# Exploring swaps in a minibinder for toxin HigB-1

The target is the bacterial toxin HigB-1.

Target sequence: MIRSFKNKLTASIDDGSVKKGFPADLVRRAQQLLTILDAATTVEDLRSPPGNRLEKLSGDREGQYSIRLNKQWRICFVWTQAGPESVEITDYH

Starting binder: QIDYRELFDDIVRDLKYYYNKMIDIFKNDPEIAAIIAPLVVKRIIIEALEKVRRAESGEGGEEESQ

A model of the two together, with the target as the first chain:
Amino acid sequence: MIRSFKNKLTASIDDGSVKKGFPADLVRRAQQLLTILDAATTVEDLRSPPGNRLEKLSGDREGQYSIRLNKQWRICFVWTQAGPESVEITDYH
Amino acid sequence: QIDYRELFDDIVRDLKYYYNKMIDIFKNDPEIAAIIAPLVVKRIIIEALEKVRRAESGEGGEEESQ
Repeated sequence: MIRSFKNKLTASIDDGSVKKGFPADLVRRAQQLLTILDAATTVEDLRSPPGNRLEKLSGDREGQYSIRLNKQWRICFVWTQAGPESVEITDYH
Repeated sequence: QIDYRELFDDIVRDLKYYYNKMIDIFKNDPEIAAIIAPLVVKRIIIEALEKVRRAESGEGGEEESQ
């Protein structure tokens, strides 16, 4: 299960209360991916669907993974034994 | 000793949690629903087995972190 969100924007997207700062037409897709992330028991579970493009990050984000929401947005997180932490929907361009 | 009624009540609670997410978010996306449904079942089984394991150990209750 998701243990924490990095920011209030991501939490507001998850619970559907988001008002601005995120495209309204992506909220349902983001909630689908967040639910998959919440249910996953291993990080490898996140390779499905393949459009997630699960990636282990490096450099300044070493120790993080990402899955793709669309061309512009990704979900980044730290995978731990207790579940995903610091979950962040972030603008990627 | 295990309280099997409490164990089954916990399983039902966890199923309702994911059911509510699935019916609202996935209702028109059968491909994605087919991916998440096995994950939910697996999650619920693992959580139930952990509850049994903790109860049998007798080491005192710890709240699930999930």

All structures and binding effects here are computed predictions, which only experiments could confirm.

## 1. K42E + Q66V

What would you expect from applying K42E + Q66V to the starting binder? Expect weaker binding, probably.

In the starting design, K42 on the binder's third helix lies against target T41, hydrogen-bonds to it and forms a salt bridge with target D45. The mutant has no reliable bound structure, but glutamate would put a negative charge beside that aspartate. Repulsion seems a likelier cause than the swap at binder Q66, a tail residue with no lasting contact. The starting design remains the best so far.

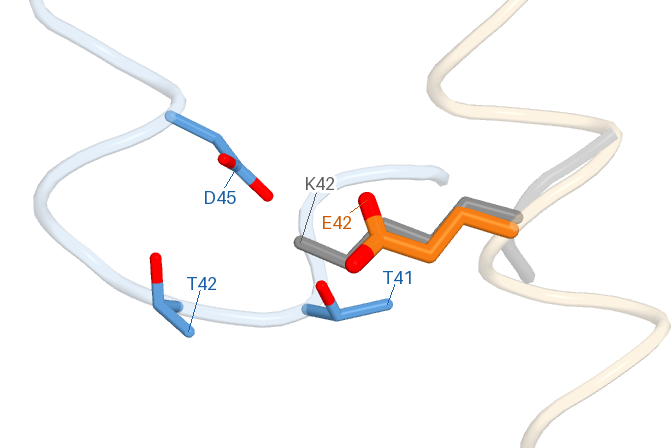
K42E near target T41, T42 and D45, with the old side chain in gray, the new one in orange and target residues in blue. The close-ups each come from a single predicted structure, whose polar contacts are dashed; a bond that most other predictions lack is treated as absent in the text.

## 2. Y18K + I35Y

Does Y18K + I35Y raise predicted binding? It doesn't; it lowers it sharply.

Binder Y18, on the first helix, rests against target M1 and A39 and hydrogen-bonds to target D38. Binder I35, on the third, meets target S48 and P49. Lysine lacks tyrosine's broad ring, while tyrosine may be too bulky to replace isoleucine. Either could matter, and the mutant cannot be placed with confidence. Neither swap is kept.

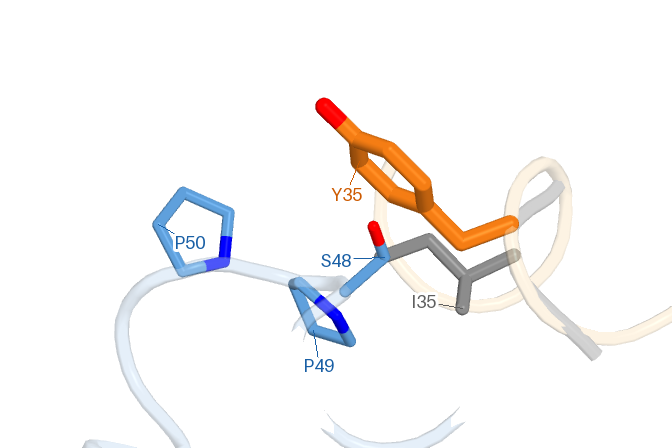
I35Y beside target S48, P49 and P50.

## 3. N28D + Q66L

Is N28D + Q66L an improvement? No; predicted binding is about the same.

Binder N28, on the second helix, only grazes target R28, whereas aspartate settles against it and forms a salt bridge. The new attraction may merely repay the cost of drawing charged groups away from water. Binder position 66 makes no stable contact as either residue. The starting design stays.

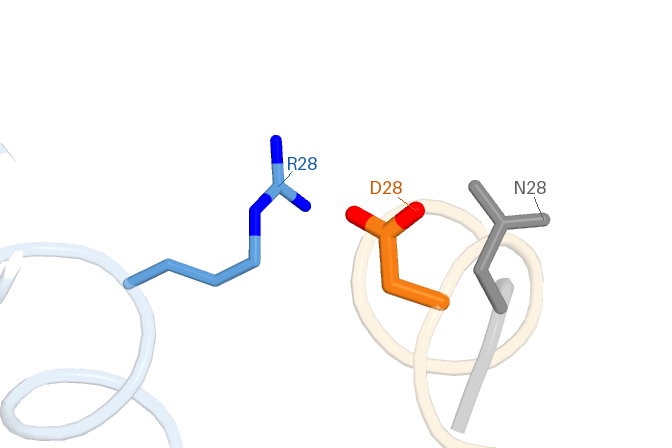
N28D beside target R28.

## 4. K21M + S65E

What should happen if the binder receives K21M + S65E? Expect much weaker binding.

Binder K21, on the first helix, leans on target T35, while binder S65 lies in the tail with no regular partner. Together the swaps make the binder more negative, which might be unwelcome near acidic target residues such as D14. With no dependable model of the bound mutant, that is a guess. Both swaps are dropped.

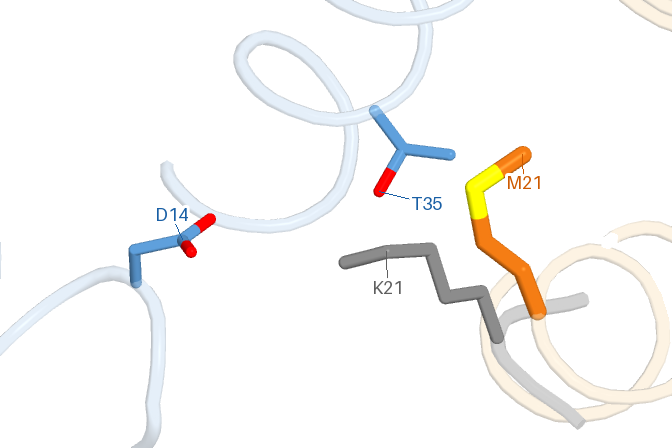
K21M near target D14 and T35, with the mutant overlaid on the earlier design's pose.

## 5. R43Q + S57R

Does R43Q + S57R strengthen binding? It doesn't; predicted binding falls a long way.

Binder R43, on the third helix, touches target M1 and T41 and hydrogen-bonds to the backbone of target A40. Glutamine is shorter and uncharged, so it may be unable to do the same, though the mutant's placement is uncertain. Binder S57, farther along the helix, has no steady contact to lose. The starting design is retained.

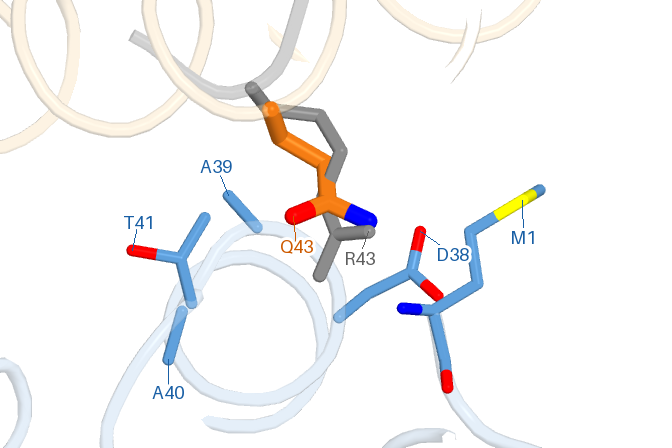
R43Q among target M1, D38, A39, A40 and T41.

## 6. M22R + A48E

Does M22R + A48E represent an improvement? Yes, a large predicted improvement.

Binder M22, in the loop after the first helix, has no stable hold on the target. Arginine there forms a salt bridge with target D14, hydrogen-bonds to its backbone, lies along target Q31 and T35, and hydrogen-bonds to that threonine. A long side chain with a positive, hydrogen-donating tip suits this polar, acidic patch.

Elsewhere, binder Y18 gains contact with target T35, binder I35 with target I36, and binder R43 with the backbone of target D38. Binder Y17 and K21 let go of target M1 and T35, respectively. Position 48, on the binder's third helix, stays out of contact, so M22R is the likelier cause, although it is not tested alone. Both swaps enter the best design so far.

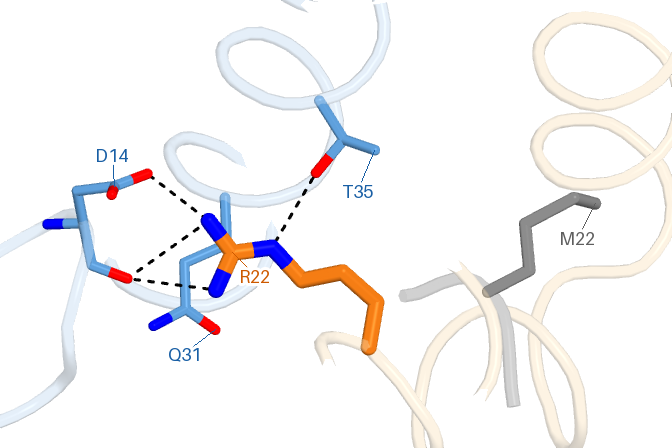
M22R with target D14, Q31 and T35, the old binder overlaid on the new pose.

## 7. R22M + I44T

What would you expect from R22M + I44T in this new background? Much weaker binding is predicted.

Restoring methionine removes the charge and hydrogen-bond donors that binder R22 offers target D14 and T35, and no convincing bound arrangement emerges. Binder I44, on the third helix, has no regular target partner. This supports a role for the arginine, though the second swap clouds the comparison. Mutant 6 stays the best design so far.

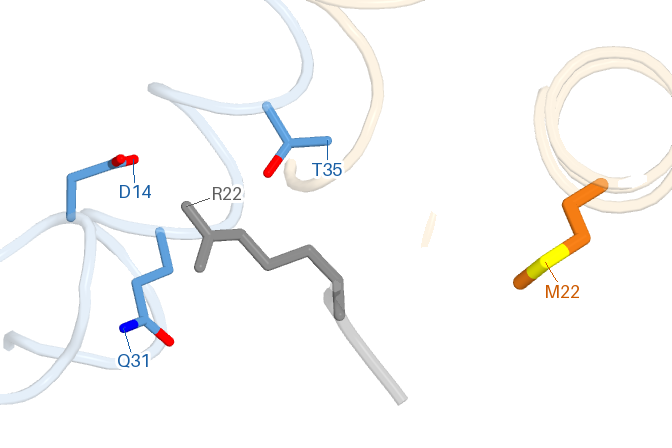
R22M near target D14, Q31 and T35, with the mutant overlaid on the earlier design's pose.

## 8. I35V + I46A

Does I35V + I46A raise predicted binding? It doesn't; it lowers it greatly.

Both swaps shorten side chains on the binder's third helix. Valine at 35 still reaches target I36 and P49, while alanine at 46 gives up a faint touch on target T41. Less buried hydrophobic surface may contribute, but these small contact changes do not explain so large a drop. Neither swap is carried forward.

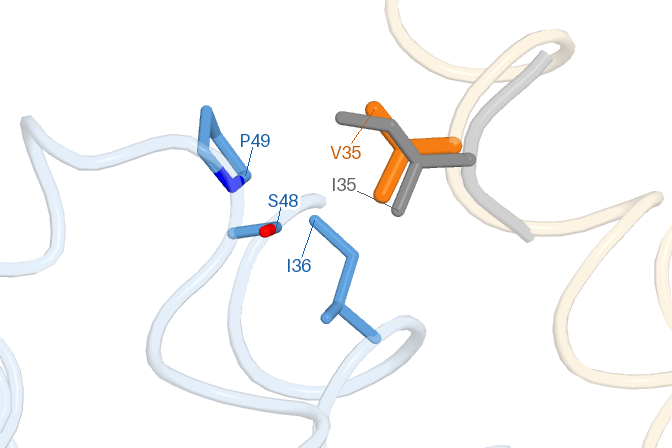
I35V beside target I36, S48 and P49.

## 9. Y18L + N28E

Does Y18L + N28E improve on mutant 6? No, it is a large predicted regression.

Leucine at binder position 18 still meets target T35, but loses the tyrosine's packing against target D38 and A39 and its hydrogen bond to that aspartate. Binder K21, R22 and R43 also lose interactions with target D14, T35 and M1, respectively. New salt bridges, from binder E28 to target R28 and binder R43 to target D38, apparently cannot compensate. Mutant 6 stands.

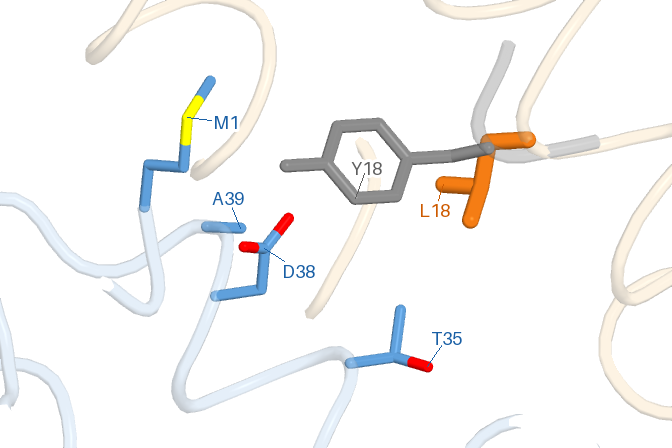
Y18L among target M1, T35, D38 and A39.

## 10. I23P + I44T

What would you expect if I23P + I44T were applied? Expect stronger binding, probably.

Neither binder position holds the target, before or after. Around them, binder Y17 regains target M1 and binder I25 reaches target T35, while binder K21 loses its salt bridge to target D14. Position 23 begins the binder's second helix, where proline often fits well, and it might steady the neighboring loop carrying R22. That is an inference, since the swaps come together. Both are kept, making this the best design so far.

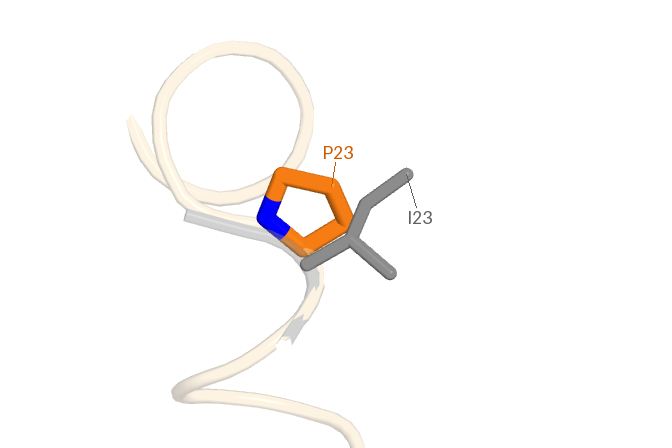
I23P, with no target residue close enough to be drawn.

## 11. I36M + R43I

Does I36M + R43I increase binding? It doesn't; the prediction is far weaker.

Binder I36, on the third helix, nestles against target T35 and I36, where a longer, more flexible methionine may fit less well. Binder R43 now hydrogen-bonds to the backbone of target D38, which an isoleucine side chain cannot do. The mutant's position is too uncertain to reveal new contacts, and mutant 10 is retained.

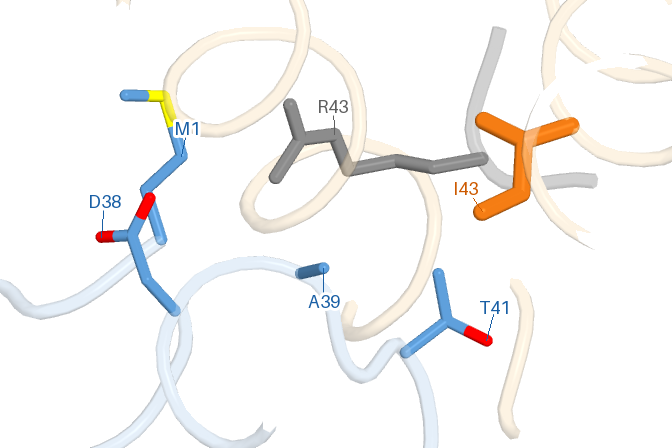
R43I near target M1, D38, A39 and T41, with the mutant overlaid on the earlier design's pose.

## 12. Y18N + I32Q

Is Y18N + I32Q an improvement? No, the computed result is a major regression.

Binder Y18 spans target T35, D38 and A39, hydrogen-bonding to the aspartate's side chain and backbone. The shorter asparagine only brushes target T35, and binder Y17 and R43 both lose target M1. On the binder's third helix, glutamine at 32 preserves contact with target Q32, so losing the tyrosine looks the more costly change. Both swaps are discarded.

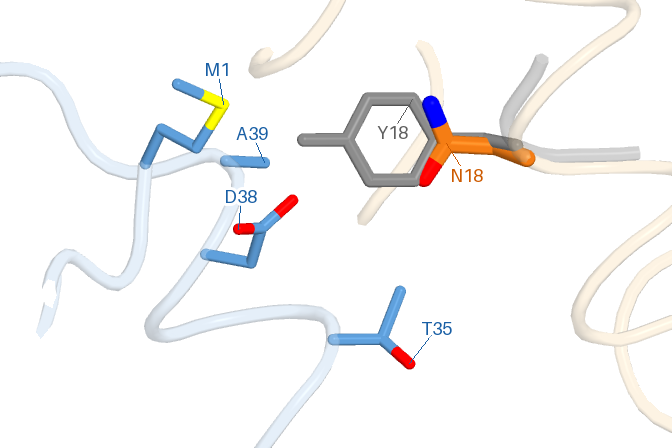
Y18N among target M1, T35, D38 and A39.

## 13. I35Y + R43W

How would you expect I35Y + R43W to fare? Expect much weaker binding.

Tyrosine at binder position 35 keeps target P49 but exchanges the hydrophobic target I36 for the polar S48. Tryptophan at binder position 43 retains target T41 but loses target M1 and the hydrogen bond to the target's D38 backbone. Aromatic bulk seems a poor substitute for the original shapes and chemistry. Mutant 10 stays.

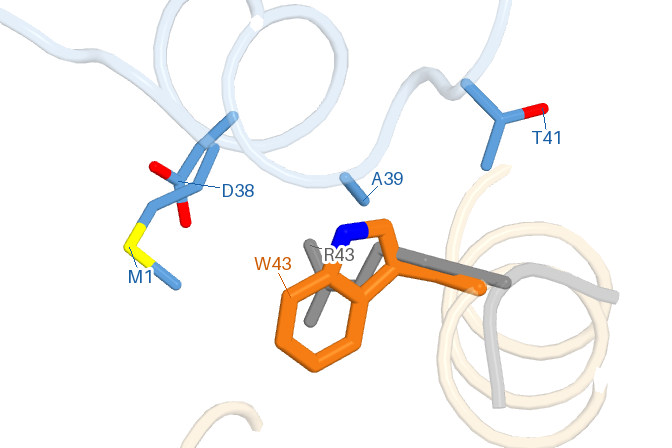
R43W among target M1, D38, A39 and T41.

## 14. Y18R + V40W

Does Y18R + V40W raise predicted binding? It doesn't; it lowers it steeply.

Arginine at binder position 18 could in principle pair with target D38, yet it finds no lasting contact. Binder V40, on the third helix, only skims target A39, whereas tryptophan presses against both that residue and target T35.

Hydrogen bonds appear from binder R22 to target Q31, and from the backbones of binder D24 and I25 to target R28 and Q32. However, binder R22 loses its salt bridge to target D14 and hydrogen bond to target T35, and binder Y17 leaves target M1. The new contacts seem worth less than those they replace. Neither swap is kept.

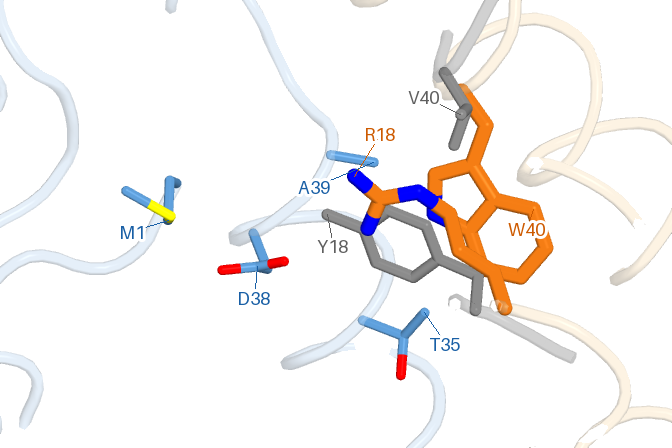
Y18R + V40W with target M1, T35, D38 and A39.

## 15. I35T + K42R

Does I35T + K42R represent an improvement? No, a large regression is predicted.

The smaller, more polar threonine at binder position 35 holds target I36 but loses target P49. Arginine at binder position 42 preserves the salt bridge to target D45 but not the hydrogen bond to target T41. Binder R43 also loses target M1, and binder I46 loses target T41. Fit probably matters here alongside charge. Mutant 10 remains the best design so far.

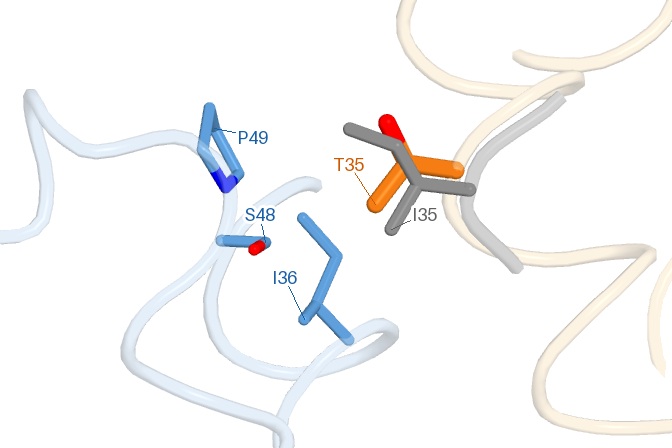
I35T beside target I36, S48 and P49.

## 16. V40A + R43M

What would you expect from V40A + R43M? Much weaker binding is predicted.

Alanine trims binder V40, which hardly reaches target A39. Methionine resembles the hydrocarbon stem of binder R43 but lacks the tip that hydrogen-bonds to the target's D38 backbone. That loss is a plausible cause, although the mutant yields no trustworthy complex to inspect. Both swaps are dropped.

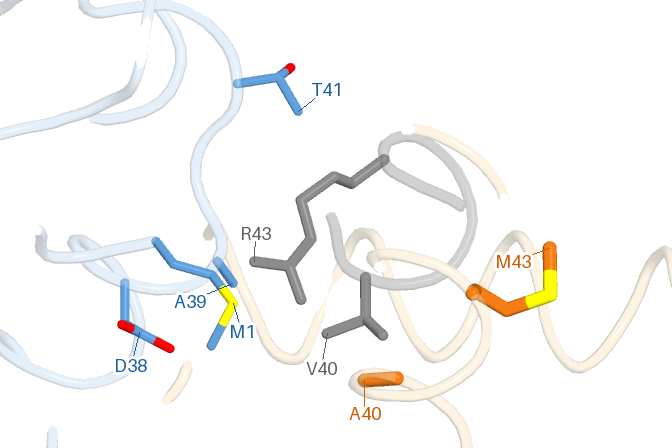
V40A + R43M near target M1, D38, A39 and T41, with the mutant overlaid on the earlier design's pose.

## What the predictions favor

The best design overall is mutant 10, which carries M22R + I23P + I44T + A48E and is predicted to bind far better than the start.

Final binder: QIDYRELFDDIVRDLKYYYNKRPDIFKNDPEIAAIIAPLVVKRTIIEELEKVRRAESGEGGEEESQ

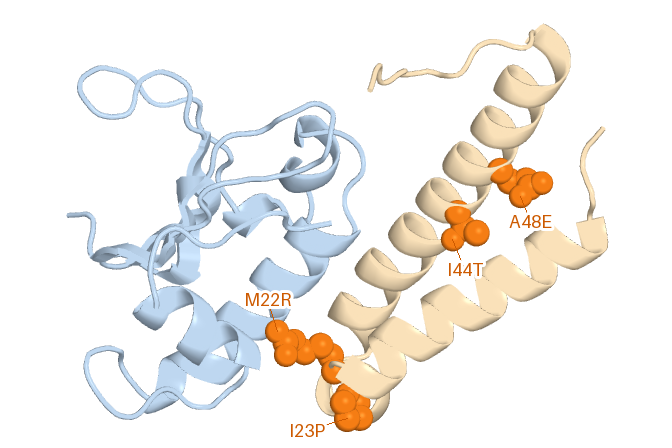
The whole final complex, with the target in pale blue, the binder in pale orange and side chains that differ from the start as orange spheres.

The predictions favor binder side chains that combine packing with hydrogen bonding: tyrosine at 18 against target D38, arginine at 22 reaching target D14 and T35, lysine at 42 between target T41 and D45, and arginine at 43 on the target's D38 backbone. Binder D29 complements target R28 and Q32, though it is never varied.

They also favor keeping the hydrophobic face formed by binder I25, I32, I35, I36, L39 and I46, which covers target Q32, T35, I36, A39, T41, D45 and P49, with binder Y17 against target M1. Proline at binder position 23 may help indirectly.

Every mutant that replaces binder Y18, R22, I35, K42 or R43 has weaker predicted binding, although paired swaps leave individual blame uncertain. On this evidence, avoid shortening or enlarging binder I35, placing negative charge beside target D45, or giving up those tyrosine and arginine contacts for extra bulk or a salt bridge elsewhere.